# A nanobody against a Gemmatimonadota NlpC/P60 protein

The target was an NlpC/P60 domain-containing protein from Gemmatimonadota, possibly a single domain of it. All structures and binding outcomes here were predicted computationally, and none was measured in an experiment.

Target sequence: MWGGTQDNGFDCSGLIQYAYGQHGIRLPRMSRDQAHAGAEVTPVADALRPGDILLFSARPGAGVTHVGLYVGELKFIHSSNRGVKLSRLDPADPEGAYWLDRWVGARRVIP

Starting nanobody: QVQLQESGGGLVQAGGSLRLSCAASGSISSIFLMGWYRQAPGKQRELVAHSLLGILTAYADSVKGRFTISRDNAKNTVYLQMNSLKPEDTAVYYCNAEIIGTDDWLKNYWGQGTQVTVSS

This is the structural model for those sequences.
């Protein structure tokens, strides 16, 4: 793994920028700037499509502090301090309530 | 825990076609990236085609219009249809995938490679 440049700041905005950049879609490096990329998607489960960028805020008023990539079926991938992992937007899941509580928006960058 | 198995390589005359397959098996929850790289003798391994989530594709300039990547999500299999083959397409073709296992972590996997030889 190339690691070093990808580990600089080690957050999900870098993952998303990298994945979409490989496919000709250039995105800003920082999560707060990615919050304004592409088209707005209503942050409800029924509106999501695989590839949508999920926007999270750690607390009210903090702005977007974390991003993830929706992969369908109420699942998304994102960067953690231990690597890239899958998490869920399902309230029945122990982590799901946590992410749903922090979910503040979604963006669609695929034309 | 996850394995990639390639098939479909071989010897073909210039202008001909081949279809490569790569099947992923094991403890798979989701496939993030899946695609093909190739390495000709004396050259660096290069991207040929890959697919992001089955919704976006990218191709090396040298294969655009001749090669098509596709996925069968039910079979966790990616295909590379190679048409109008040229001698310069001769290489070992490697399947590569970034897969989320049932442990919820993303990992990178490589196949063993399959030889494609295009004679003039």
């Amino acid at each position: 793994m190339w690691g070093g440049t990808q580990d600089n700041g080690f957050d999900c905005s870098g993952l998303i920028q990298y994945a979409y950049g490989q496919h000709g879609i250039r995105l800003p490096r920082m999560s707060r700037d990615q919050a304004h990329a592409g088209a707005e998607v209503t942050p409800v489960a029924d509106a999501l499509r695989p590839g949508d960028i999920l926007l999270f805020s750690a607390r009210p008023g903090a702005g977007v502090t974390h991003v993830g990539l929706y992969v369908g079926e109420l699942k998304f991938i994102h960067s953690s301090n231990r690597g890239v992992k899958l998490s869920r937007l399902d309230p029945a899941d122990p982590e799901g309530a946590y992410w749903l509580d922090r979910w503040v928006g979604a963006r669609r960058v695929i034309p | 825990q996850v394995q990639l198995q390639e098939s479909g390589g071989g010897l073909v005359q210039a202008g001909g076609s081949l279809r490569l397959s790569c099947a992923a098996s094991g403890s798979i929850s989701s496939i993030f990236l899946m695609g093909w790289y190739r390495q000709a003798p004396g050259k660096q391994r290069e991207l040929v085609a890959h697919s992001l989530l089955g919704i976006l594709t990218a191709y090396a300039d040298s294969v655009k219009g001749r090669f098509t990547i596709s996925r069968d999500n039910a079979k966790n299999t990616v295909y590379l249809q190679m048409n109008s083959l040229k001698p310069e397409d001769t290489a070992v073709y490697y399947c590569n995938a970034e897969i989320i296992g049932t442990d919820d972590w993303l990992k990178n996997y490589w196949g063993q490679g399959t030889q494609v030889t295009v004679s003039s």

Residues are numbered sequentially along each chain, without an antibody numbering scheme.

The starting nanobody lay across a helix and neighbouring strands of the target. In CDR1, Phe32 rested against target Ala19, Leu69 and Ile77. CDR2 gathered Leu52, Leu56 and Ala58 around target His23, at the end of the helix. In CDR3, Ile100 met target Ile77 and Leu86, while Asp104 and Leu106 made backbone hydrogen bonds with target Leu86 and Val84, respectively.

## The target helix and the strand beside CDR3

The first design, L52T, left predicted binding about the same. Leu52 had contacted target Ala19, Tyr20 and His23. The smaller threonine reached only His23 but hydrogen-bonded to it, and binder Glu98 gained a hydrogen bond to target Tyr18. These polar contacts may have offset the lost hydrophobic ones. The starting nanobody remained the template, the best design so far and the basis for the next edit.

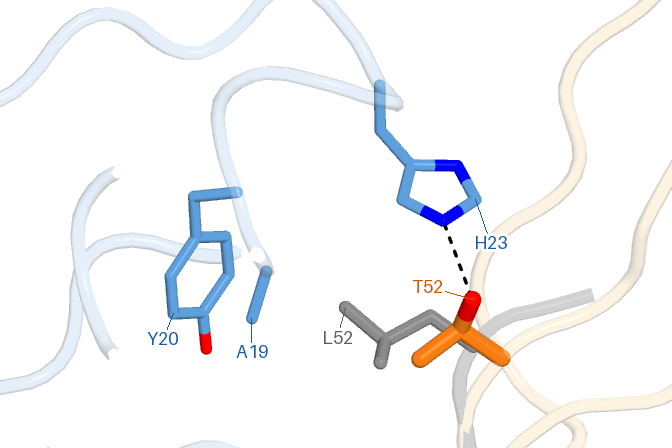
L52T beside target Ala19, Tyr20 and His23, with the old side chain gray, the new one orange and target residues blue. Here and below, any dashes link polar atoms that lie close in one sampled model; the text follows the consensus of the predictions, so the two can differ.

W105S gave a predicted loss and was not kept. The tryptophan had spread along target Arg82, Gly83, Val84 and Lys85, whereas serine only grazed Val84. A broad ring probably covered this stretch in a way that a small polar side chain could not.

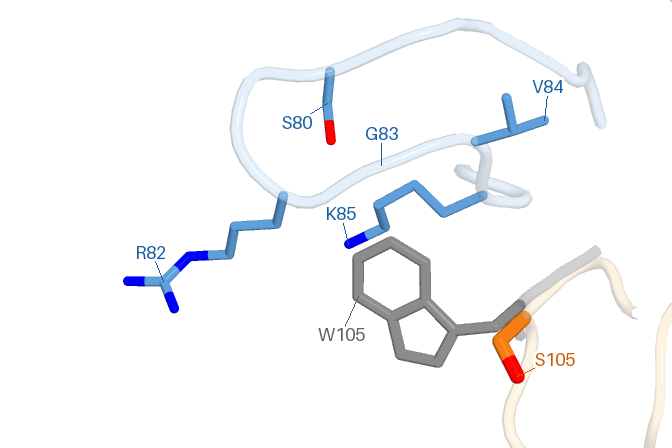
W105S beside target Arg82, Gly83, Val84 and Lys85.

Combining S30Y, S51D and D104E produced a predicted loss. Ser30 had only brushed target Val71, while tyrosine lay against target Val71, Lys75 and Leu86 and hydrogen-bonded to Glu73. Binder position 51 stayed at the edge of target His23. Glu104 kept the backbone bond to target Leu86 and the salt bridge to Arg88, but no longer nestled against Leu86. The contacts did not clearly explain the loss, and no edit could be singled out.

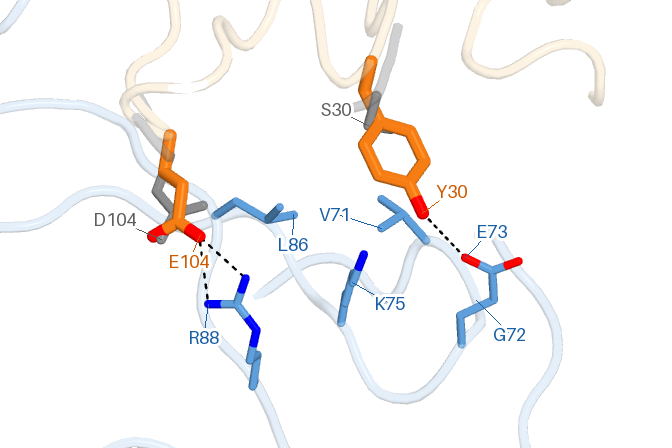
D104E and S30Y with target Val71, Glu73, Lys75, Leu86 and Arg88.

The design carrying T57Y, A58H and I100F was also a predicted loss. Tyr57, like threonine, hardly reached target His23, and His58 traded alanine's close contact there for glancing ones with target Gln22 and His23. Phe100 added target Val84 and Lys85 to isoleucine's partners, while binder Ser29 and Ser30 picked up target Lys75 and Leu86, respectively. The larger side chains may have fitted less comfortably despite touching more of the target.

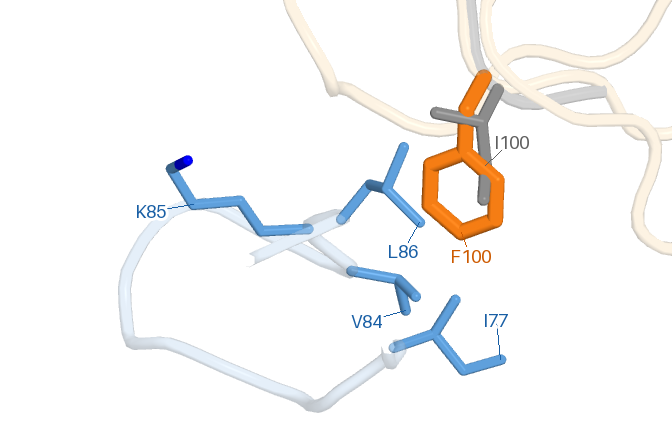
I100F with target Ile77, Val84, Lys85 and Leu86.

## CDR2 around target His23

H50S brought a predicted gain and became the template. The binder's histidine had made only marginal contact with target His23, whereas serine formed a hydrogen bond to it. The short side chain probably placed its hydroxyl where the bulkier ring could not offer a suitable bonding geometry.

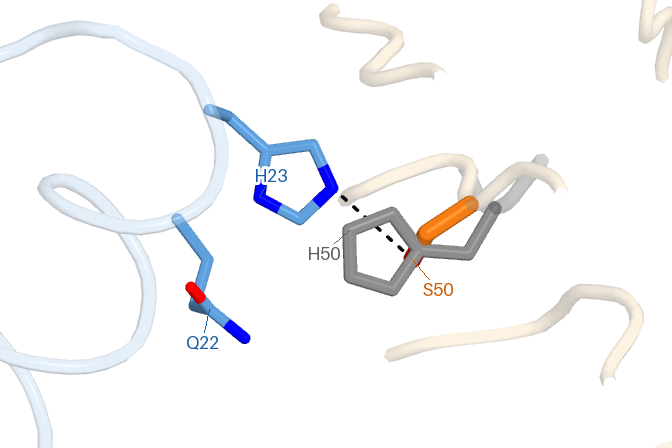
H50S beside target Gln22 and His23.

With L52F, the prediction hardly moved, so the template kept leucine. Phenylalanine retained the contacts with target Ala19, Tyr20 and His23 and extended to Leu69, while binder Phe32 gained target Leu15. The site seemed to have room for a ring without rewarding it.

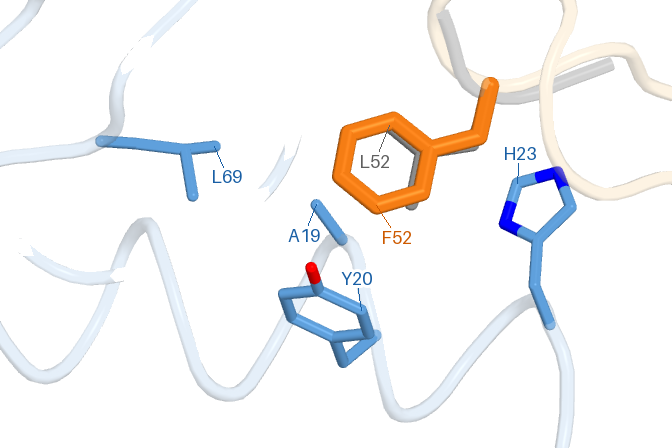
L52F among target Ala19, Tyr20, His23 and Leu69.

Pairing L52G with W105L led to a predicted loss. Glycine held none of Leu52's helix contacts, and binder Ser50 lost its hydrogen bond to target His23. Leu105 still reached target Arg82 and Lys85 but gave up Gly83 and Val84. Both edits removed contact surface, and either could have been responsible.

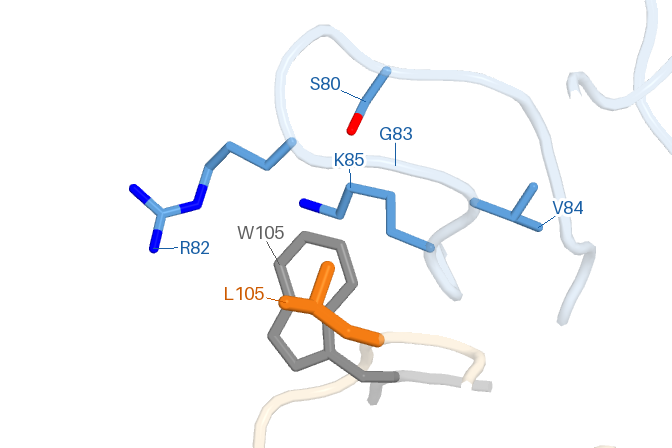
W105L beside target Arg82, Gly83, Val84 and Lys85.

L56E resulted in a predicted loss. Leucine had sat among target Tyr20, His23, Ile25 and Ile110, and glutamate kept only Ile110. Binder Leu52 also lost target Ala19. A carboxylate is costly to strip of water, which probably made it a poor match for this largely hydrophobic patch.

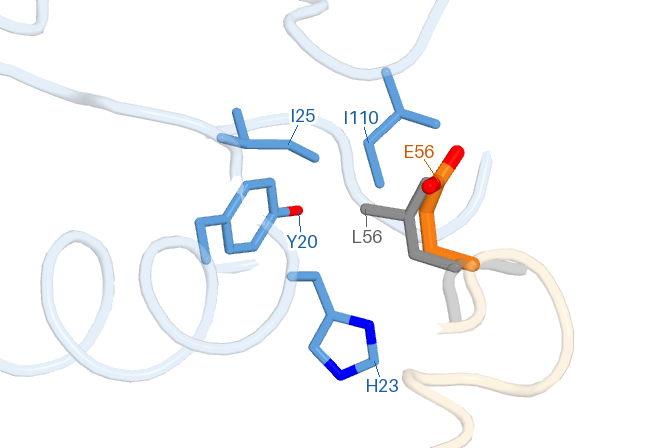
L56E with target Tyr20, His23, Ile25 and Ile110.

Together, S30E, S51G and L56R gave a predicted gain, and all three entered the template. Glu30 sat closer against target Val71 than serine had and formed a salt bridge with target Lys75. Gly51 remained peripheral to target His23. Arg56 gave up target Tyr20 but kept His23, Ile25 and Ile110, adding a hydrogen bond to the His23 backbone. Either new polar contact might have helped, but this design did not separate them.

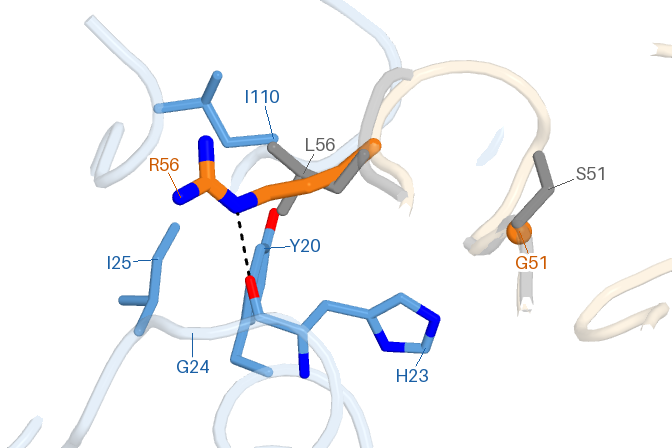
L56R and S51G with target Tyr20, His23, Ile25 and Ile110.

## The patch around target Ile77 and the adjoining helix

F32L came out as a predicted loss. In the template, Phe32 spanned target Trp2, Ala19, Leu69 and Ile77. Leucine reached only Ile77, and binder Ile55 lost target Pro50. Hydrophobic character alone seemed insufficient where the ring had bridged helix and strands.

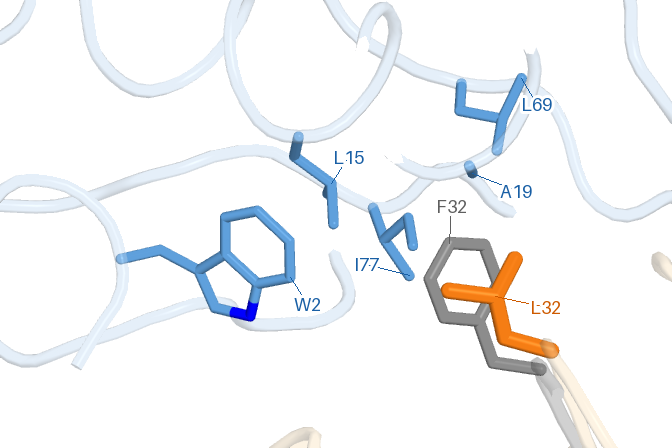
F32L among target Trp2, Leu15, Ala19, Leu69 and Ile77.

For I100Y with N108S, the predicted loss was large. Tyrosine contacted target Ile77 and Leu86 just as isoleucine had, and Ser108 gave up only a faint contact with target Gly3. These differences did not explain so large a drop. An aromatic ring may have been too bulky at binder position 100, consistent with the earlier I100F design, though neither edit was tried alone.

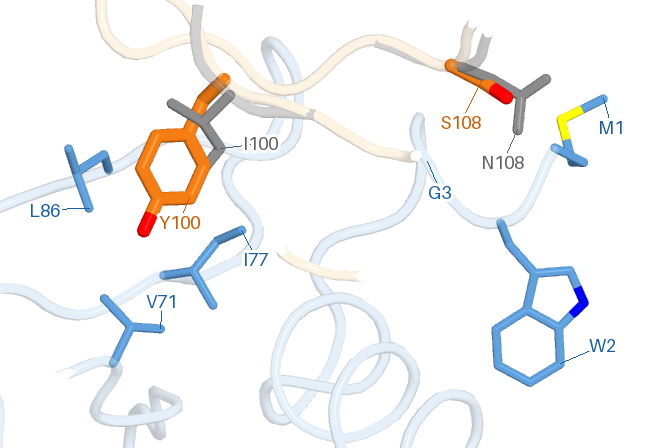
I100Y and N108S with target Gly3, Ile77 and Leu86.

The reversion G51S made no appreciable difference to predicted binding, and glycine stayed in the template. Both residues merely skimmed target His23. This suggested that the earlier three-edit gain had come from binder Glu30, Arg56 or both.

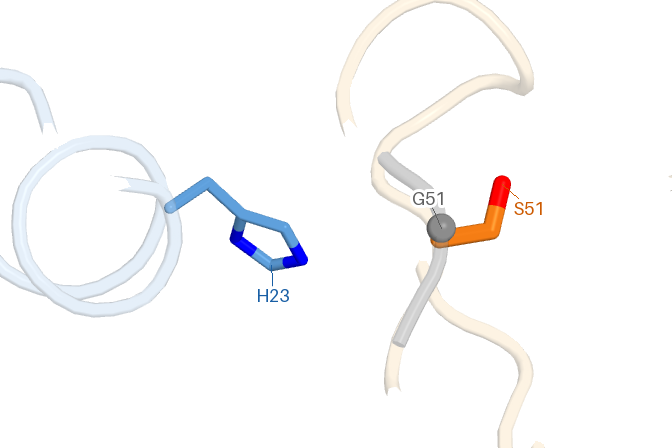
G51S beside target His23.

F32V caused a large predicted loss. Of the ring's partners, valine kept only target Ile77. Binder Ser50 also lost its close fit against target His23, and binder Leu52 its contact with target Ala19. Valine fared worse than leucine had, suggesting that reach mattered here and that shortening it unsettled CDR2 as well.

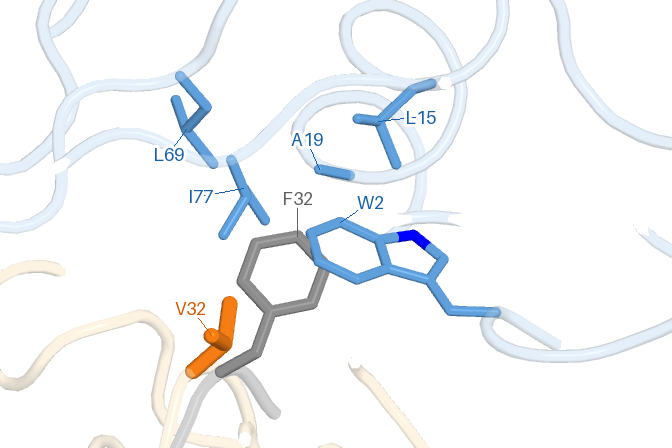
F32V among target Trp2, Leu15, Ala19, Leu69 and Ile77.

S29K and L33I jointly yielded a predicted gain and were carried into the template. Ser29 had lacked a stable partner, whereas lysine lay against target Leu86, albeit near the like charge of target Arg88. Binder position 33 exchanged target Trp2 for Tyr18, Ala19 and His23. Better coverage of the helix, the lysine's aliphatic contact or both may have outweighed any repulsion.

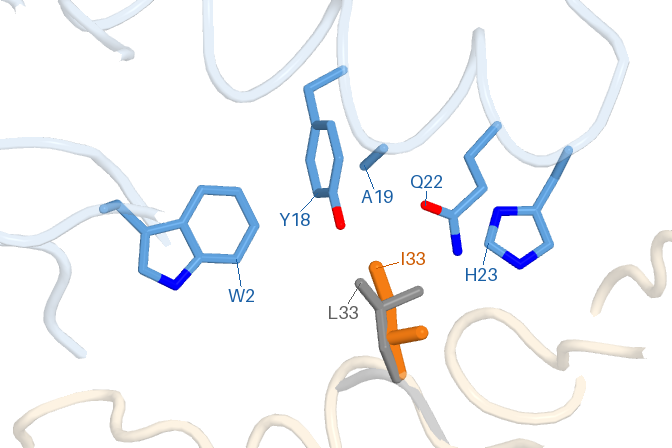
L33I with target Trp2, Tyr18, Ala19 and His23.

## CDR2 against target Tyr20, His23 and Ile110

R56L was neutral in the prediction, leaving arginine in the template. Arginine had contacted target His23 and Ile25 and bonded to the His23 backbone, while leucine settled against target Tyr20, His23 and Ile110. The two arrangements appeared interchangeable. By elimination, binder Glu30 became the likeliest source of the earlier three-edit gain, although it was never tested alone.

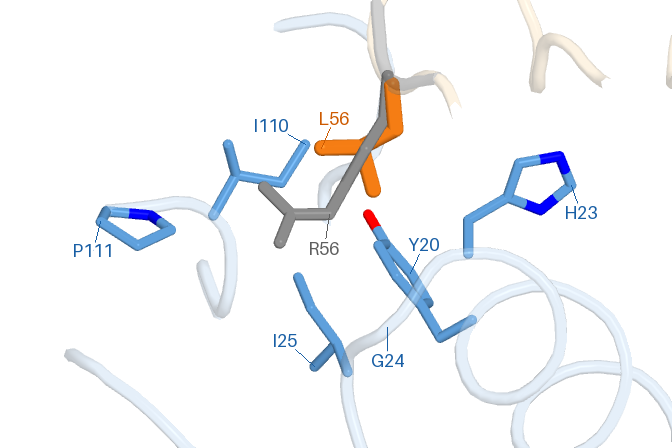
R56L with target Tyr20, His23, Ile25 and Ile110.

Making G51Q and R56L together gave neither a predicted gain nor a loss, and the template stood. Gln51 scarcely met target His23. Leu56 again replaced arginine's hydrogen bond with nonpolar contacts, here to target Tyr20, His23, Ile25 and Ile110. Binder Ser50 and Ile55 lost close contacts with target His23 and Pro50, respectively, at no evident cost. Binder position 51 probably tolerated glutamine because it contributed little to the interface.

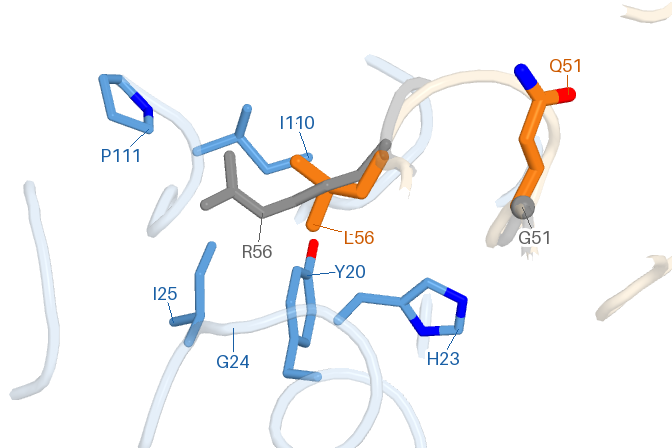
R56L and G51Q with target Tyr20, His23, Ile25 and Ile110.

S50G combined with L52F produced a large predicted loss. Glycine gave up serine's hydrogen bonds to target Gln22 and His23. Phe52 added target Leu69 but lost the backbone hydrogen bond that Leu52 had made to target His23. Binder Glu30 also loosened from target Val71 and Leu86, and binder Ile33 from target Ala19. Since L52F alone had been neutral, removing the serine was the likelier cause, though the ring might have fitted this later template less well.

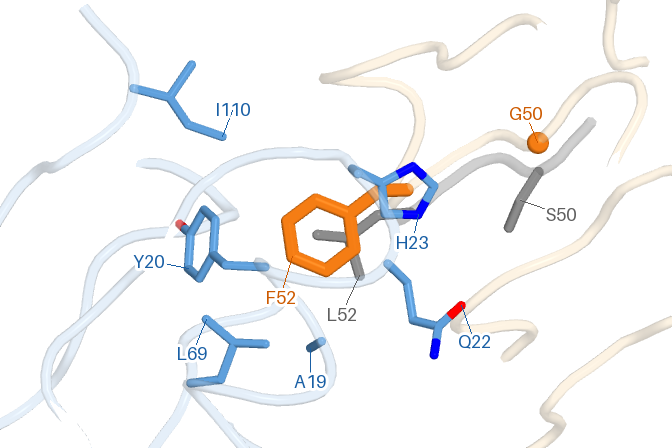
L52F and S50G with target Ala19, Tyr20, Gln22, His23 and Leu69.

## The whole interface

The best design was the template established by S29K and L33I, which also carried S30E, H50S, S51G and L56R. It showed a large predicted gain over the start, and its interface was modelled with confidence.

Final nanobody: QVQLQESGGGLVQAGGSLRLSCAASGSIKEIFIMGWYRQAPGKQRELVASGLLGIRTAYADSVKGRFTISRDNAKNTVYLQMNSLKPEDTAVYYCNAEIIGTDDWLKNYWGQGTQVTVSS

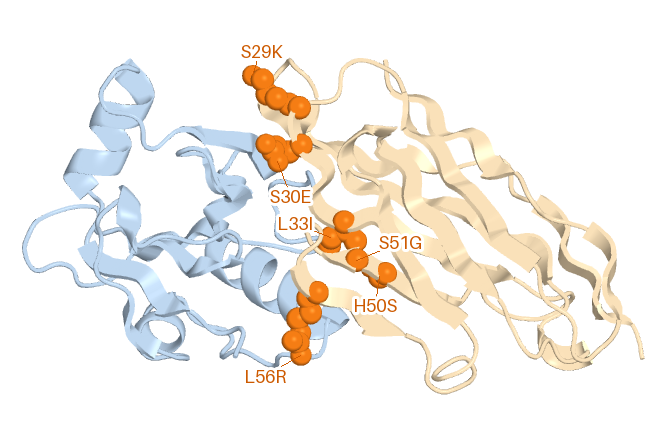
The final complex, with the target pale blue, the binder pale orange and side chains that differ from the start as orange spheres.

The predictions favored broad aromatic side chains at two binder positions: Phe32, bridging the target's helix and strands, and Trp105, covering target Arg82 to Lys85. Every design that shrank either showed a predicted loss. The CDR3 backbone bonds to target Val84 and Leu86 persisted in the final design, with binder Ile100 alongside. Aromatic replacements for that isoleucine appeared only in losing combinations.

At target Gln22 and His23, the predictions favored a small hydrogen-bonding residue, binder Ser50. They also favored binder Glu30 opposite target Lys75, and binder Lys29 with Ile33, though that evidence came from combined edits.

Other binder positions were more permissive. Position 51 accepted glycine, serine or glutamine, position 52 leucine, threonine or phenylalanine as single edits, and position 56 leucine or arginine. The predictions argued against glutamate at 56 and, less directly, glycine at 50 or 52. Overall, they favored a binder that kept its aromatic anchors and placed polar groups next to specific partners, while extra bulk offered no reliable benefit.